Biochemist: The target is a YCII-related domain-containing protein from Mycobacteriales: MALFAVEYTYSDATASARDEHRPKHRAWLGDLVEQGTVRATGPWTDGSGALILVDVADEAAARELMAQDPFAQRDLVDAVRITGWNPVMGVFNS

The starting antibody Fv, with heavy (HC) and light (LC) chains each numbered sequentially, is: VH: QVQLVQSGAEVKKPGASVKVSCKGSGYIFLRRIIHWVRQAPGQRLEWIGEIDPRDGKTKYNQKFKGRVTLTVDISASTAYMELSSLRSEDTAVYYCAREDSYEAGGGLAIWGQGTLVTVSS VL: DVVMTQSPLSLPVTPGEPASISCRSSQSVVDSFGDNYLNWYLQKPGQSPQLLIYGASNRASGVPDRFSGSGSGTDFTLKISRVEAEDVGVYYCMQSLESPLTFGQGTKVEIK

A model of the two together, with the target as the first chain:
């Protein structure tokens, strides 16, 4: 398993739809946190997007997982960037 | 297992208020919206409203014209429905319910056992 | 409000025979992604409602495969391929696309 940084970019055009679907988005993420698949998640403080740290086998697994996001299923995320991440120091380096 | 357990039956006079509780267990209470639905004798199910426990945001059926207030007590994992200015036509079984699917329109899969509220003079 | 209309309102059946219930909405309950916000519930005598079908055609967890849903837009059907004695009760369709969420009148299924 490896860590991937998933970065969402939002636009104002999807704000109302994101509000409507956010409860299911949060429920989905919360259950993944309980399973250990999502290690940390939260929006940027300016509301322009989110960071989601996932613990999966490879980038293809990360993309497949993120395709299940209620936000993704409604095209509410303007851009998704997935980057492999090596946690050299801090709380994620185990 | 996920459960919603409601408070017991109530008998009220017209003009009074009633507050029904709905305690969630087996899941993290903040993660699911709680819906309230009622059923008067011989009538169809009727949606009252919903509350998101995370931020307290509500949506109400306009039919109730500000007589209903939905609240949560996060520390007790409990949602409340208060209906004021009771009328005889408010006699019904009141349910709380939540979705279980992550899909849009996933339906109310988890229901409380219902609370009979009787309004009589 | 979206009006949900069921037909028939009373459905006496013989065990082992098929049953079919129709639900029509006064406006489309499908969103721009093609998802139908149409659910079916069974309320057995003296019990809380139980979810049978969501999204017009998806069986909820634990629901037997003799139950199936179909339809799109404004016209929906619940079918029971072979009715069993435990299937008696009142069946409701519900739409959840528009607030307020609204239910049909109910269809009482009973053994004749």
């Amino acid at each position: 398993m490896a860590l991937f940084a998933v970065e969402y970019t939002y636009s104002d055009a999807t704000a109302s739809a994101r509000d409507e679907h956010r409860p299911k988005h949060r429920a989905w993420l919360g259950d993944l946190v309980e399973q250990g698949t999502v290690r940390a998640t939260g929006p940027w403080t300016d509301g322009s997007g989110a960071l989601i740290l996932v613990d999966v086998a490879d980038e293809a697994a990360a993309r497949e997982l993120m395709a299940q996001d209620p936000f993704a299923q409604r095209d509410l995320v303007d851009a998704v960037r997935i980057t492999g991440w090596n946690p050299v120091m801090g709380v994620f380096n185990s | 297992q996920v459960q919603l357990v409601q408070s017991g039956a109530e008998v009220k006079k017209p003009g009074a208020s009633v507050k029904v509780s709905c305690k969630g267990s087996g899941y993290i209470f903040l993660r699911r919206i709680i819906h309230w639905v009622r059923q008067a004798p011989g009538q169809r199910l009727e949606w009252i409203g919903e509350i998101d426990p995370r931020d307290g945001k509500t949506k109400y059926n306009q039919k109730f014209k500000g007589r209903v207030t939905l609240t949560v007590d996060i520390s007790a994992s409990t949602a409340y429905m208060e209906l004021s200015s009771l009328r005889s036509e408010d006699t019904a079984v009141y349910y709380c319910a939540r979705e279980d699917s992550y899909e849009a329109g996933g339906g109310l899969a988890i229901w409380g056992q219902g609370t009979l509220v009787t309004v009589s003079s | 409000d979206v009006v949900m209309t069921q037909s028939p309102l009373s459905l006496p059946v013989t065990p082992g025979e098929p049953a079919s219930i129709s639900c029509r909405s006064s406006q489309s309950v499908v969103d721009s992604f093609g998802d139908n916000y149409l659910n079916w519930y069974l309320q057995k005598p003296g019990q809380s409602p139980q979810l049978l079908i969501y999204g017009a055609s998806n069986r909820a967890s634990g629901v037997p495969d003799r139950f199936s849903g179909s339809g799109s837009g404004t016209d929906f059907t619940l079918k029971i391929s072979r009715v069993e004695a435990e299937d008696v009760g009142v069946y409701y369709c519900m739409q959840s696309l528009e607030s307020p969420l609204t239910f049909g009148q109910g269809t009482k299924v009973e053994i004749k």

Structural biologist: Every structure and binding effect here is predicted rather than measured.

Biochemist: The first round swaps R to E at HC position 54, which lies against target R26, and Y to F at HC position 102, which contacts target A27 and W28 and hydrogen-bonds to target D31. Does affinity improve?

Structural biologist: No, predicted affinity is steady, so the start remains the parent sequence. HC E54 gains a salt bridge to target R26, while HC F102 keeps the packing but loses the hydrogen bond. The effects may cancel.

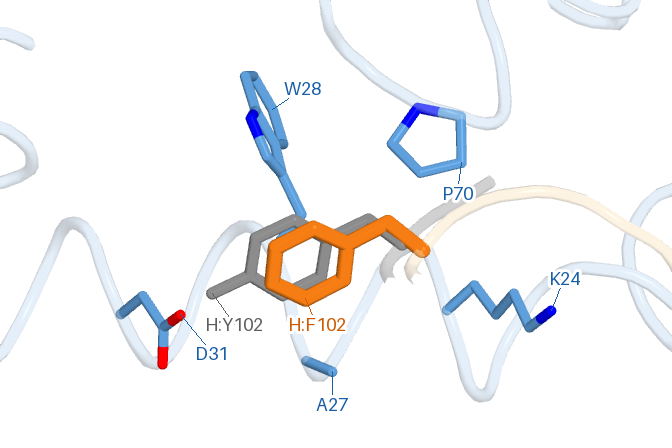
Y to F at HC position 102, old side chain gray and new orange, with target A27, W28 and D31 in blue. Here and below, any dashes link polar atoms that lie close in one sampled model; some don't hold up in repeat predictions, and the text doesn't count them.

Biochemist: HC I33 rests on target P23. How does I to V at that position rank against the parent sequence?

Structural biologist: About level in the predictions, so isoleucine stays. Valine still reaches the proline, suggesting the extra methyl group adds little.

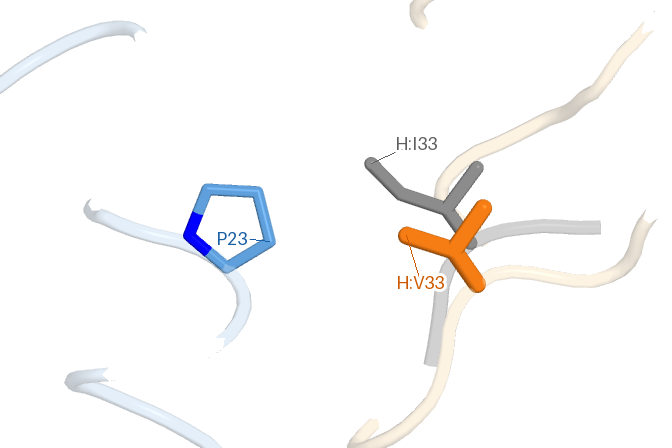
I to V at HC position 33, beside target P23.

Biochemist: LC Y37 only grazes target H21 and R74. What is expected from Y to A there?

Structural biologist: Binding is likely much impaired, and no reliable pose emerges. Such light contacts don't explain this; perhaps the ring supports the neighbouring loops.

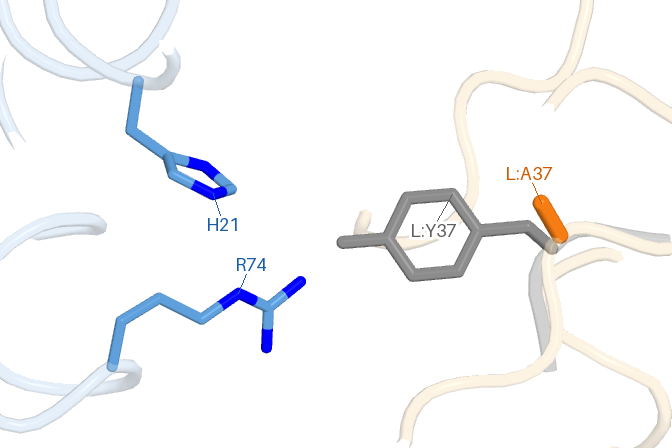
Y to A at LC position 37, with target H21 and R74.

Biochemist: LC F33 lies against target R74 and D75. Does F to D at that position improve affinity?

Structural biologist: No, predicted affinity drops sharply, leaving the pose uncertain. Aspartate gives up the ring's packing and may repel target D75.

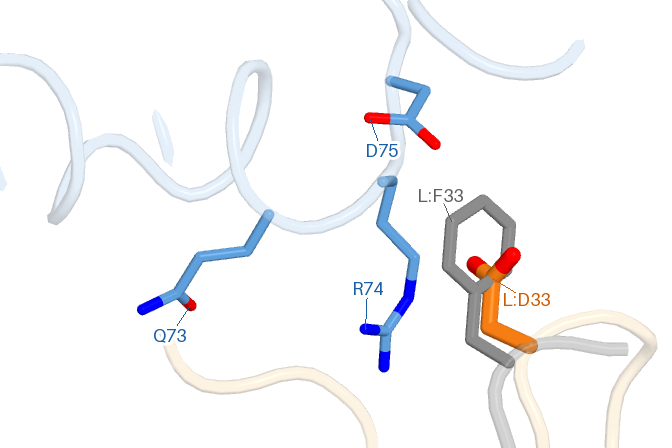
F to D at LC position 33, overlaid on the earlier pose, with target R74 and D75.

Biochemist: Where does Y to D at LC position 37 rank, replacing the ring that brushes target H21 and R74?

Structural biologist: Far below the parent sequence in predicted binding, with no dependable pose. A negative charge near the arginine apparently cannot stand in for tyrosine.

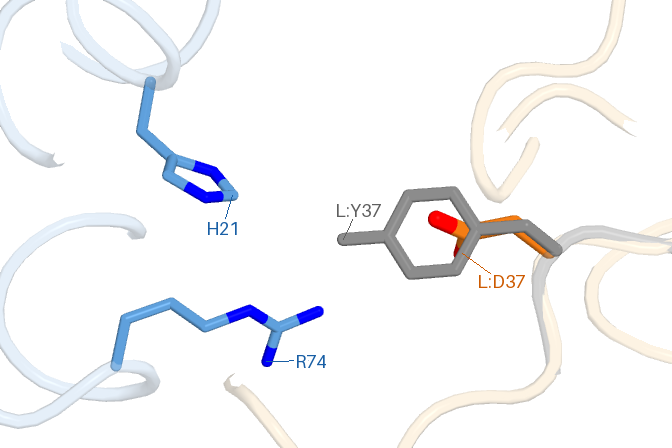
Y to D at LC position 37, overlaid on the earlier pose, with target H21 and R74.

Biochemist: HC R31 hydrogen-bonds to the backbone of target G30 and forms salt bridges with target D31 and E34. What is expected from R to L there, together with F to K at LC position 33, which touches target R74 and D75?

Structural biologist: Binding is likely improved, and both swaps enter the parent sequence. HC L31 sits against target A27 and G30, and HC R32 picks up a salt bridge to target D31. LC K33 keeps contact with target R74 and pairs with D75. Leucine plausibly suits those small helix residues, and lysine the acidic loop residue, but neither swap can be credited alone.

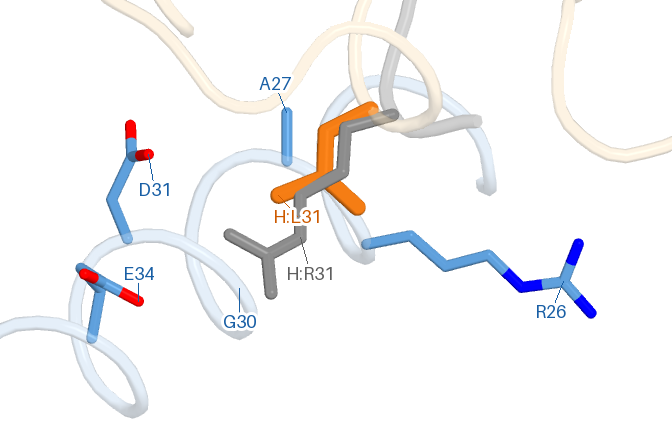
R to L at HC position 31, with target A27, G30, D31 and E34.

Biochemist: HC A104 touches target R74. Does A to E at that position raise affinity?

Structural biologist: No, computed affinity is steady, so alanine stays. Glutamate keeps that contact and hydrogen-bonds to target H21. Elsewhere, HC D52 pairs with target R26, and LC Y37 hydrogen-bonds to target R74. The cost of stripping water from the new charge may offset these gains.

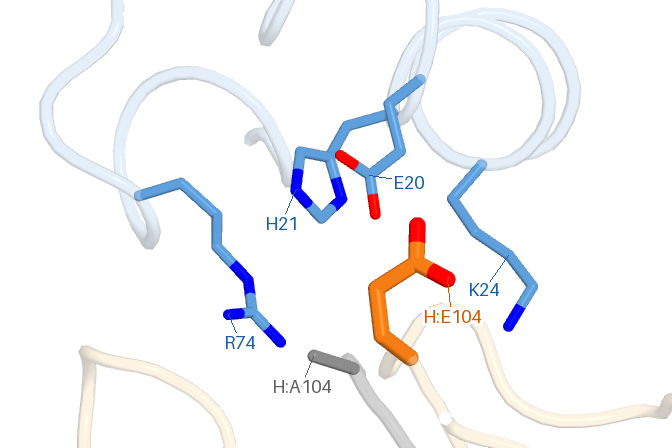
A to E at HC position 104, with target H21 and R74.

Biochemist: How does Y to E at HC position 102 rank, given the tyrosine's contacts with target A27, W28 and D31?

Structural biologist: It is predicted far below the parent sequence, without a trustworthy pose. Glutamate probably sacrifices aromatic packing and brings a like charge near target D31.

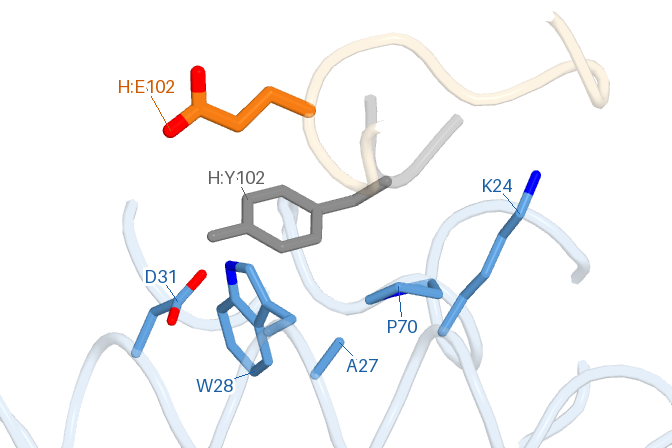
Y to E at HC position 102, overlaid on the earlier pose, with target A27, W28 and D31.

Biochemist: What is expected from L to N at HC position 31, which contacts target A27 and G30, plus Y to W at HC position 102, which contacts target A27, W28 and D31?

Structural biologist: Likely much weaker binding, and the new contacts are uncertain. Asparagine may be too polar, or tryptophan too bulky; this round cannot separate them.

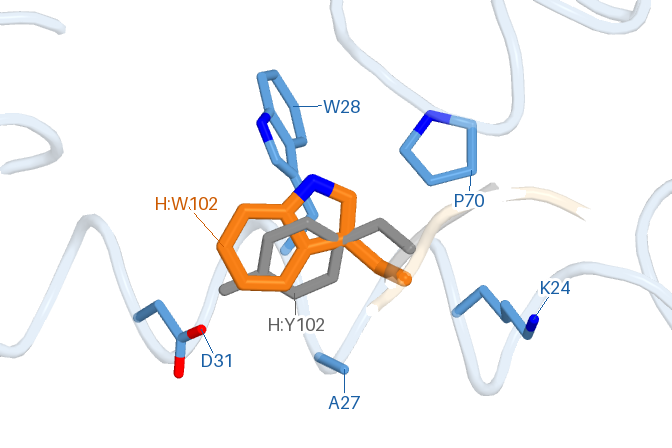
Y to W at HC position 102, with target A27, W28 and D31.

Biochemist: LC D31 forms a salt bridge with target R74. Does D to T there improve affinity?

Structural biologist: No, predicted affinity falls steeply, and the antibody cannot be placed with confidence. Neutral threonine cannot keep the salt bridge, which probably explains the loss.

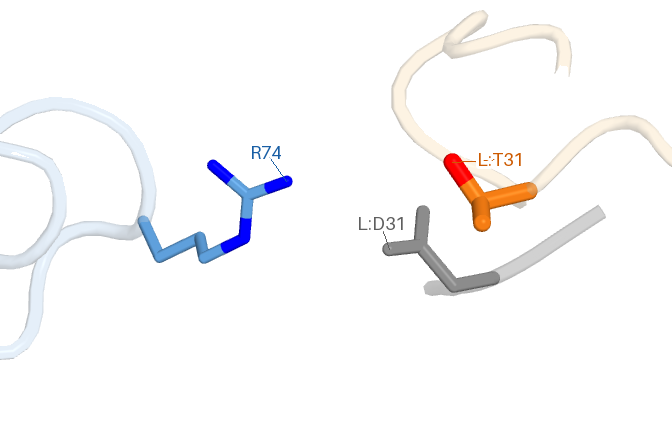
D to T at LC position 31, beside target R74.

Biochemist: HC E103 hydrogen-bonds through its backbone to target K24, and LC K33 contacts target R74 and D75. How does E to W at HC position 103 with K to L at LC position 33 rank?

Structural biologist: Far below the parent sequence in modelled binding, with no settled pose. Leucine cannot pair with target D75, and tryptophan might distort CDR-H3. Either or both could be responsible.

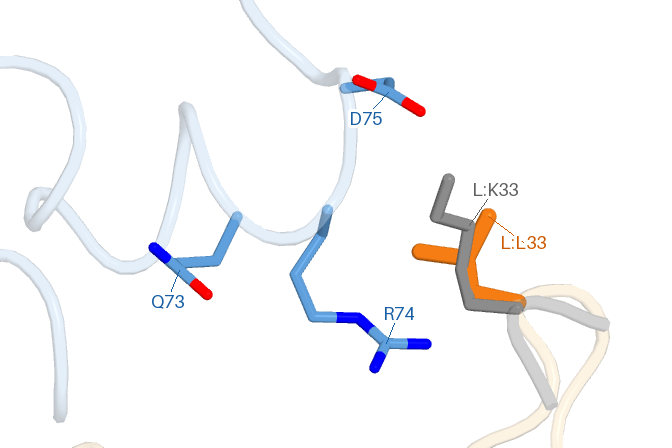
K to L at LC position 33, overlaid on the earlier pose, with target R74 and D75.

Biochemist: What is expected from Y to F at HC position 102 alone, removing the hydroxyl that bonds to target D31?

Structural biologist: Binding is likely much impaired, and the pose is unreliable. That suggests the hydrogen bond matters. In the first round, the accompanying HC E54 or other differences in that sequence may have cushioned its loss.

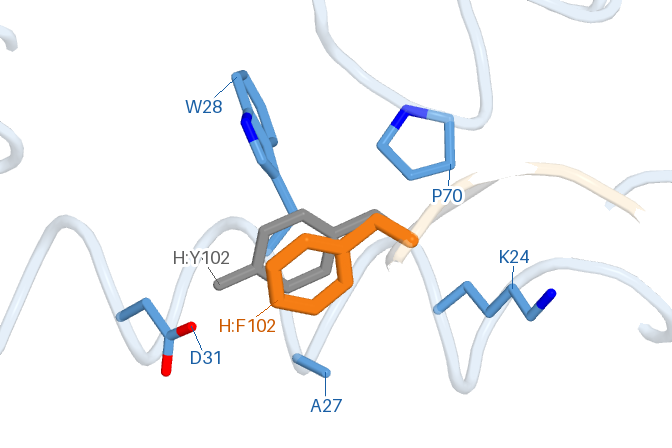
Y to F at HC position 102, with target A27, W28 and D31.

Biochemist: Does Y to I at LC position 37, lightly touching target H21 and R74, improve affinity?

Structural biologist: No, predicted affinity drops greatly, with no clear pose. Small, acidic and branched hydrophobic replacements all fare badly, so the tyrosine's shape or hydroxyl seems important.

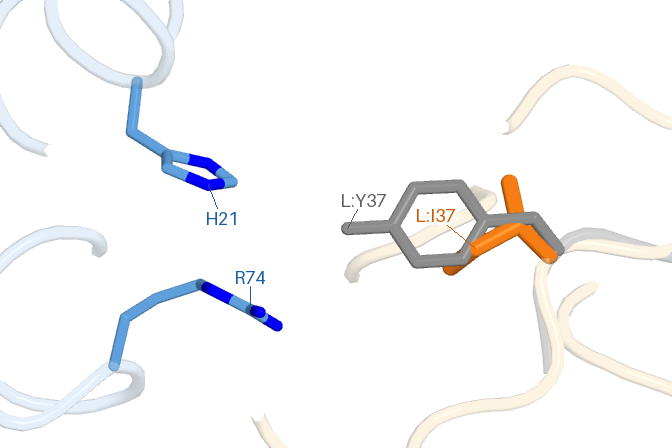
Y to I at LC position 37, overlaid on the earlier pose, with target H21 and R74.

Biochemist: LC D35 makes a salt bridge to target R74. Where does D to N there rank?

Structural biologist: Far below the parent sequence by prediction, and the contacts cannot be assigned. Asparagine is similar in size but neutral, which points to the charge.

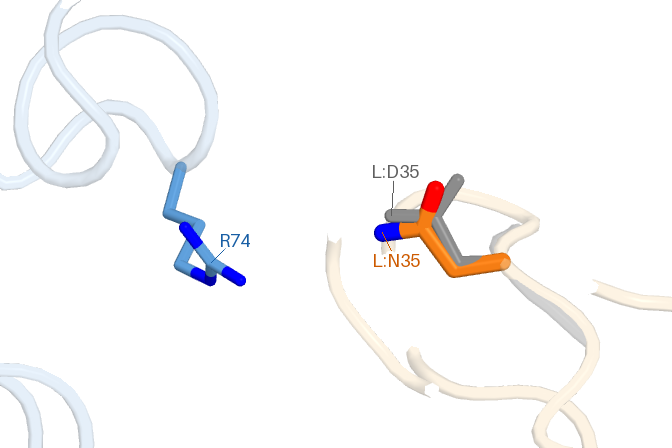
D to N at LC position 35, beside target R74.

Biochemist: HC I28 rests against target E34. What is expected from I to D at that position?

Structural biologist: Binding is likely improved, and the swap joins the parent sequence. The aspartate makes no lasting target contact, and HC R32 loses its salt bridge to target D31, so the contacts don't explain the gain. A polar residue may simply suit this edge of CDR-H1.

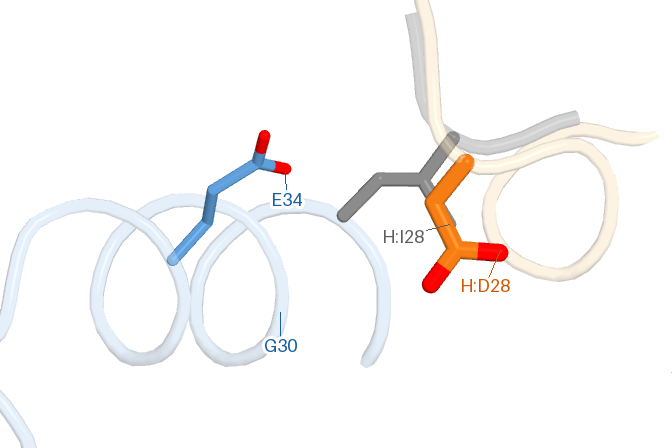
I to D at HC position 28, with target G30 and E34.

Biochemist: HC R54 lies against target R26, another arginine. Does R to Y there improve affinity?

Structural biologist: Yes, predicted affinity improves, and the swap is carried forward. Tyrosine keeps the contact with target R26, which HC L31 now touches too. The likely benefit is packing without charge repulsion.

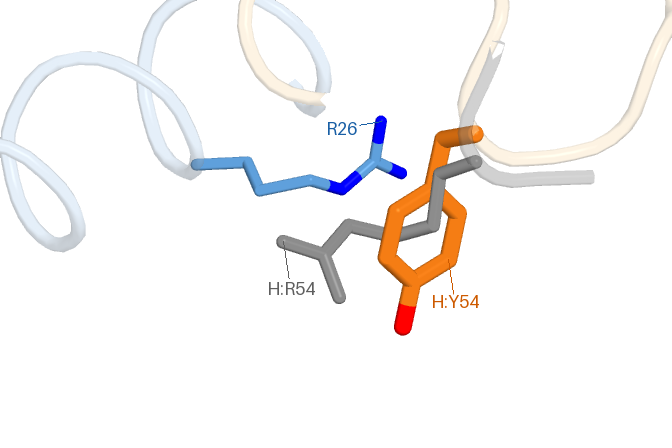
R to Y at HC position 54, beside target R26.

Biochemist: HC E99 forms a salt bridge with target K24. How does E to Y there rank?

Structural biologist: Far below the parent sequence in computed binding, with no convincing pose. Tyrosine removes the lysine's charge partner and may crowd the base of CDR-H3.

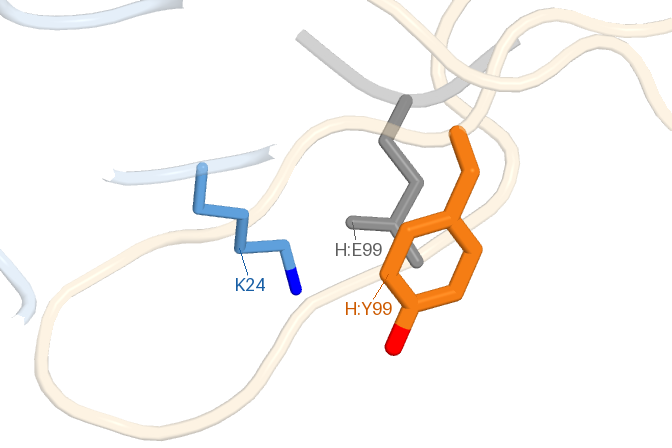
E to Y at HC position 99, overlaid on the earlier pose, with target K24.

Biochemist: Which design ranks highest overall?

Structural biologist: The one combining I to D at HC position 28, R to L at HC position 31, R to Y at HC position 54 and F to K at LC position 33. It is predicted to bind far better than the start, with a confidently modelled interface: VH: QVQLVQSGAEVKKPGASVKVSCKGSGYDFLLRIIHWVRQAPGQRLEWIGEIDPYDGKTKYNQKFKGRVTLTVDISASTAYMELSSLRSEDTAVYYCAREDSYEAGGGLAIWGQGTLVTVSS VL: DVVMTQSPLSLPVTPGEPASISCRSSQSVVDSKGDNYLNWYLQKPGQSPQLLIYGASNRASGVPDRFSGSGSGTDFTLKISRVEAEDVGVYYCMQSLESPLTFGQGTKVEIK

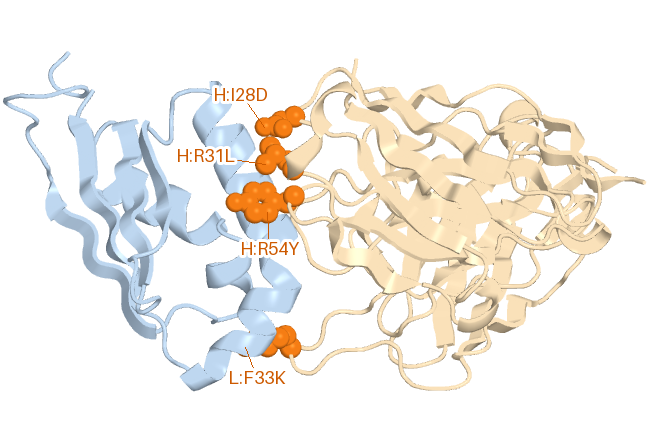
The whole final complex, target pale blue and binder pale orange, with side chains that differ from the start as orange spheres.

Biochemist: What does this target want from a binder?

Structural biologist: The predictions favor matched charges: LC D31 and D35 around target R74, HC E99 at target K24, HC D52 at target R26, and probably LC K33 at target D75. Along the target helix, they favor tyrosine at HC position 102 for A27, W28 and D31, tyrosine at HC position 54 for R26, isoleucine or valine at HC position 33 for P23, and probably leucine at HC position 31 for A27 and G30. They also prefer LC Y37 and HC D28, despite little or no direct contact.

They disfavor neutralizing the acids that pair with target K24 and R74, placing like charges beside target R26 or D75, and replacing HC Y102 or LC Y37.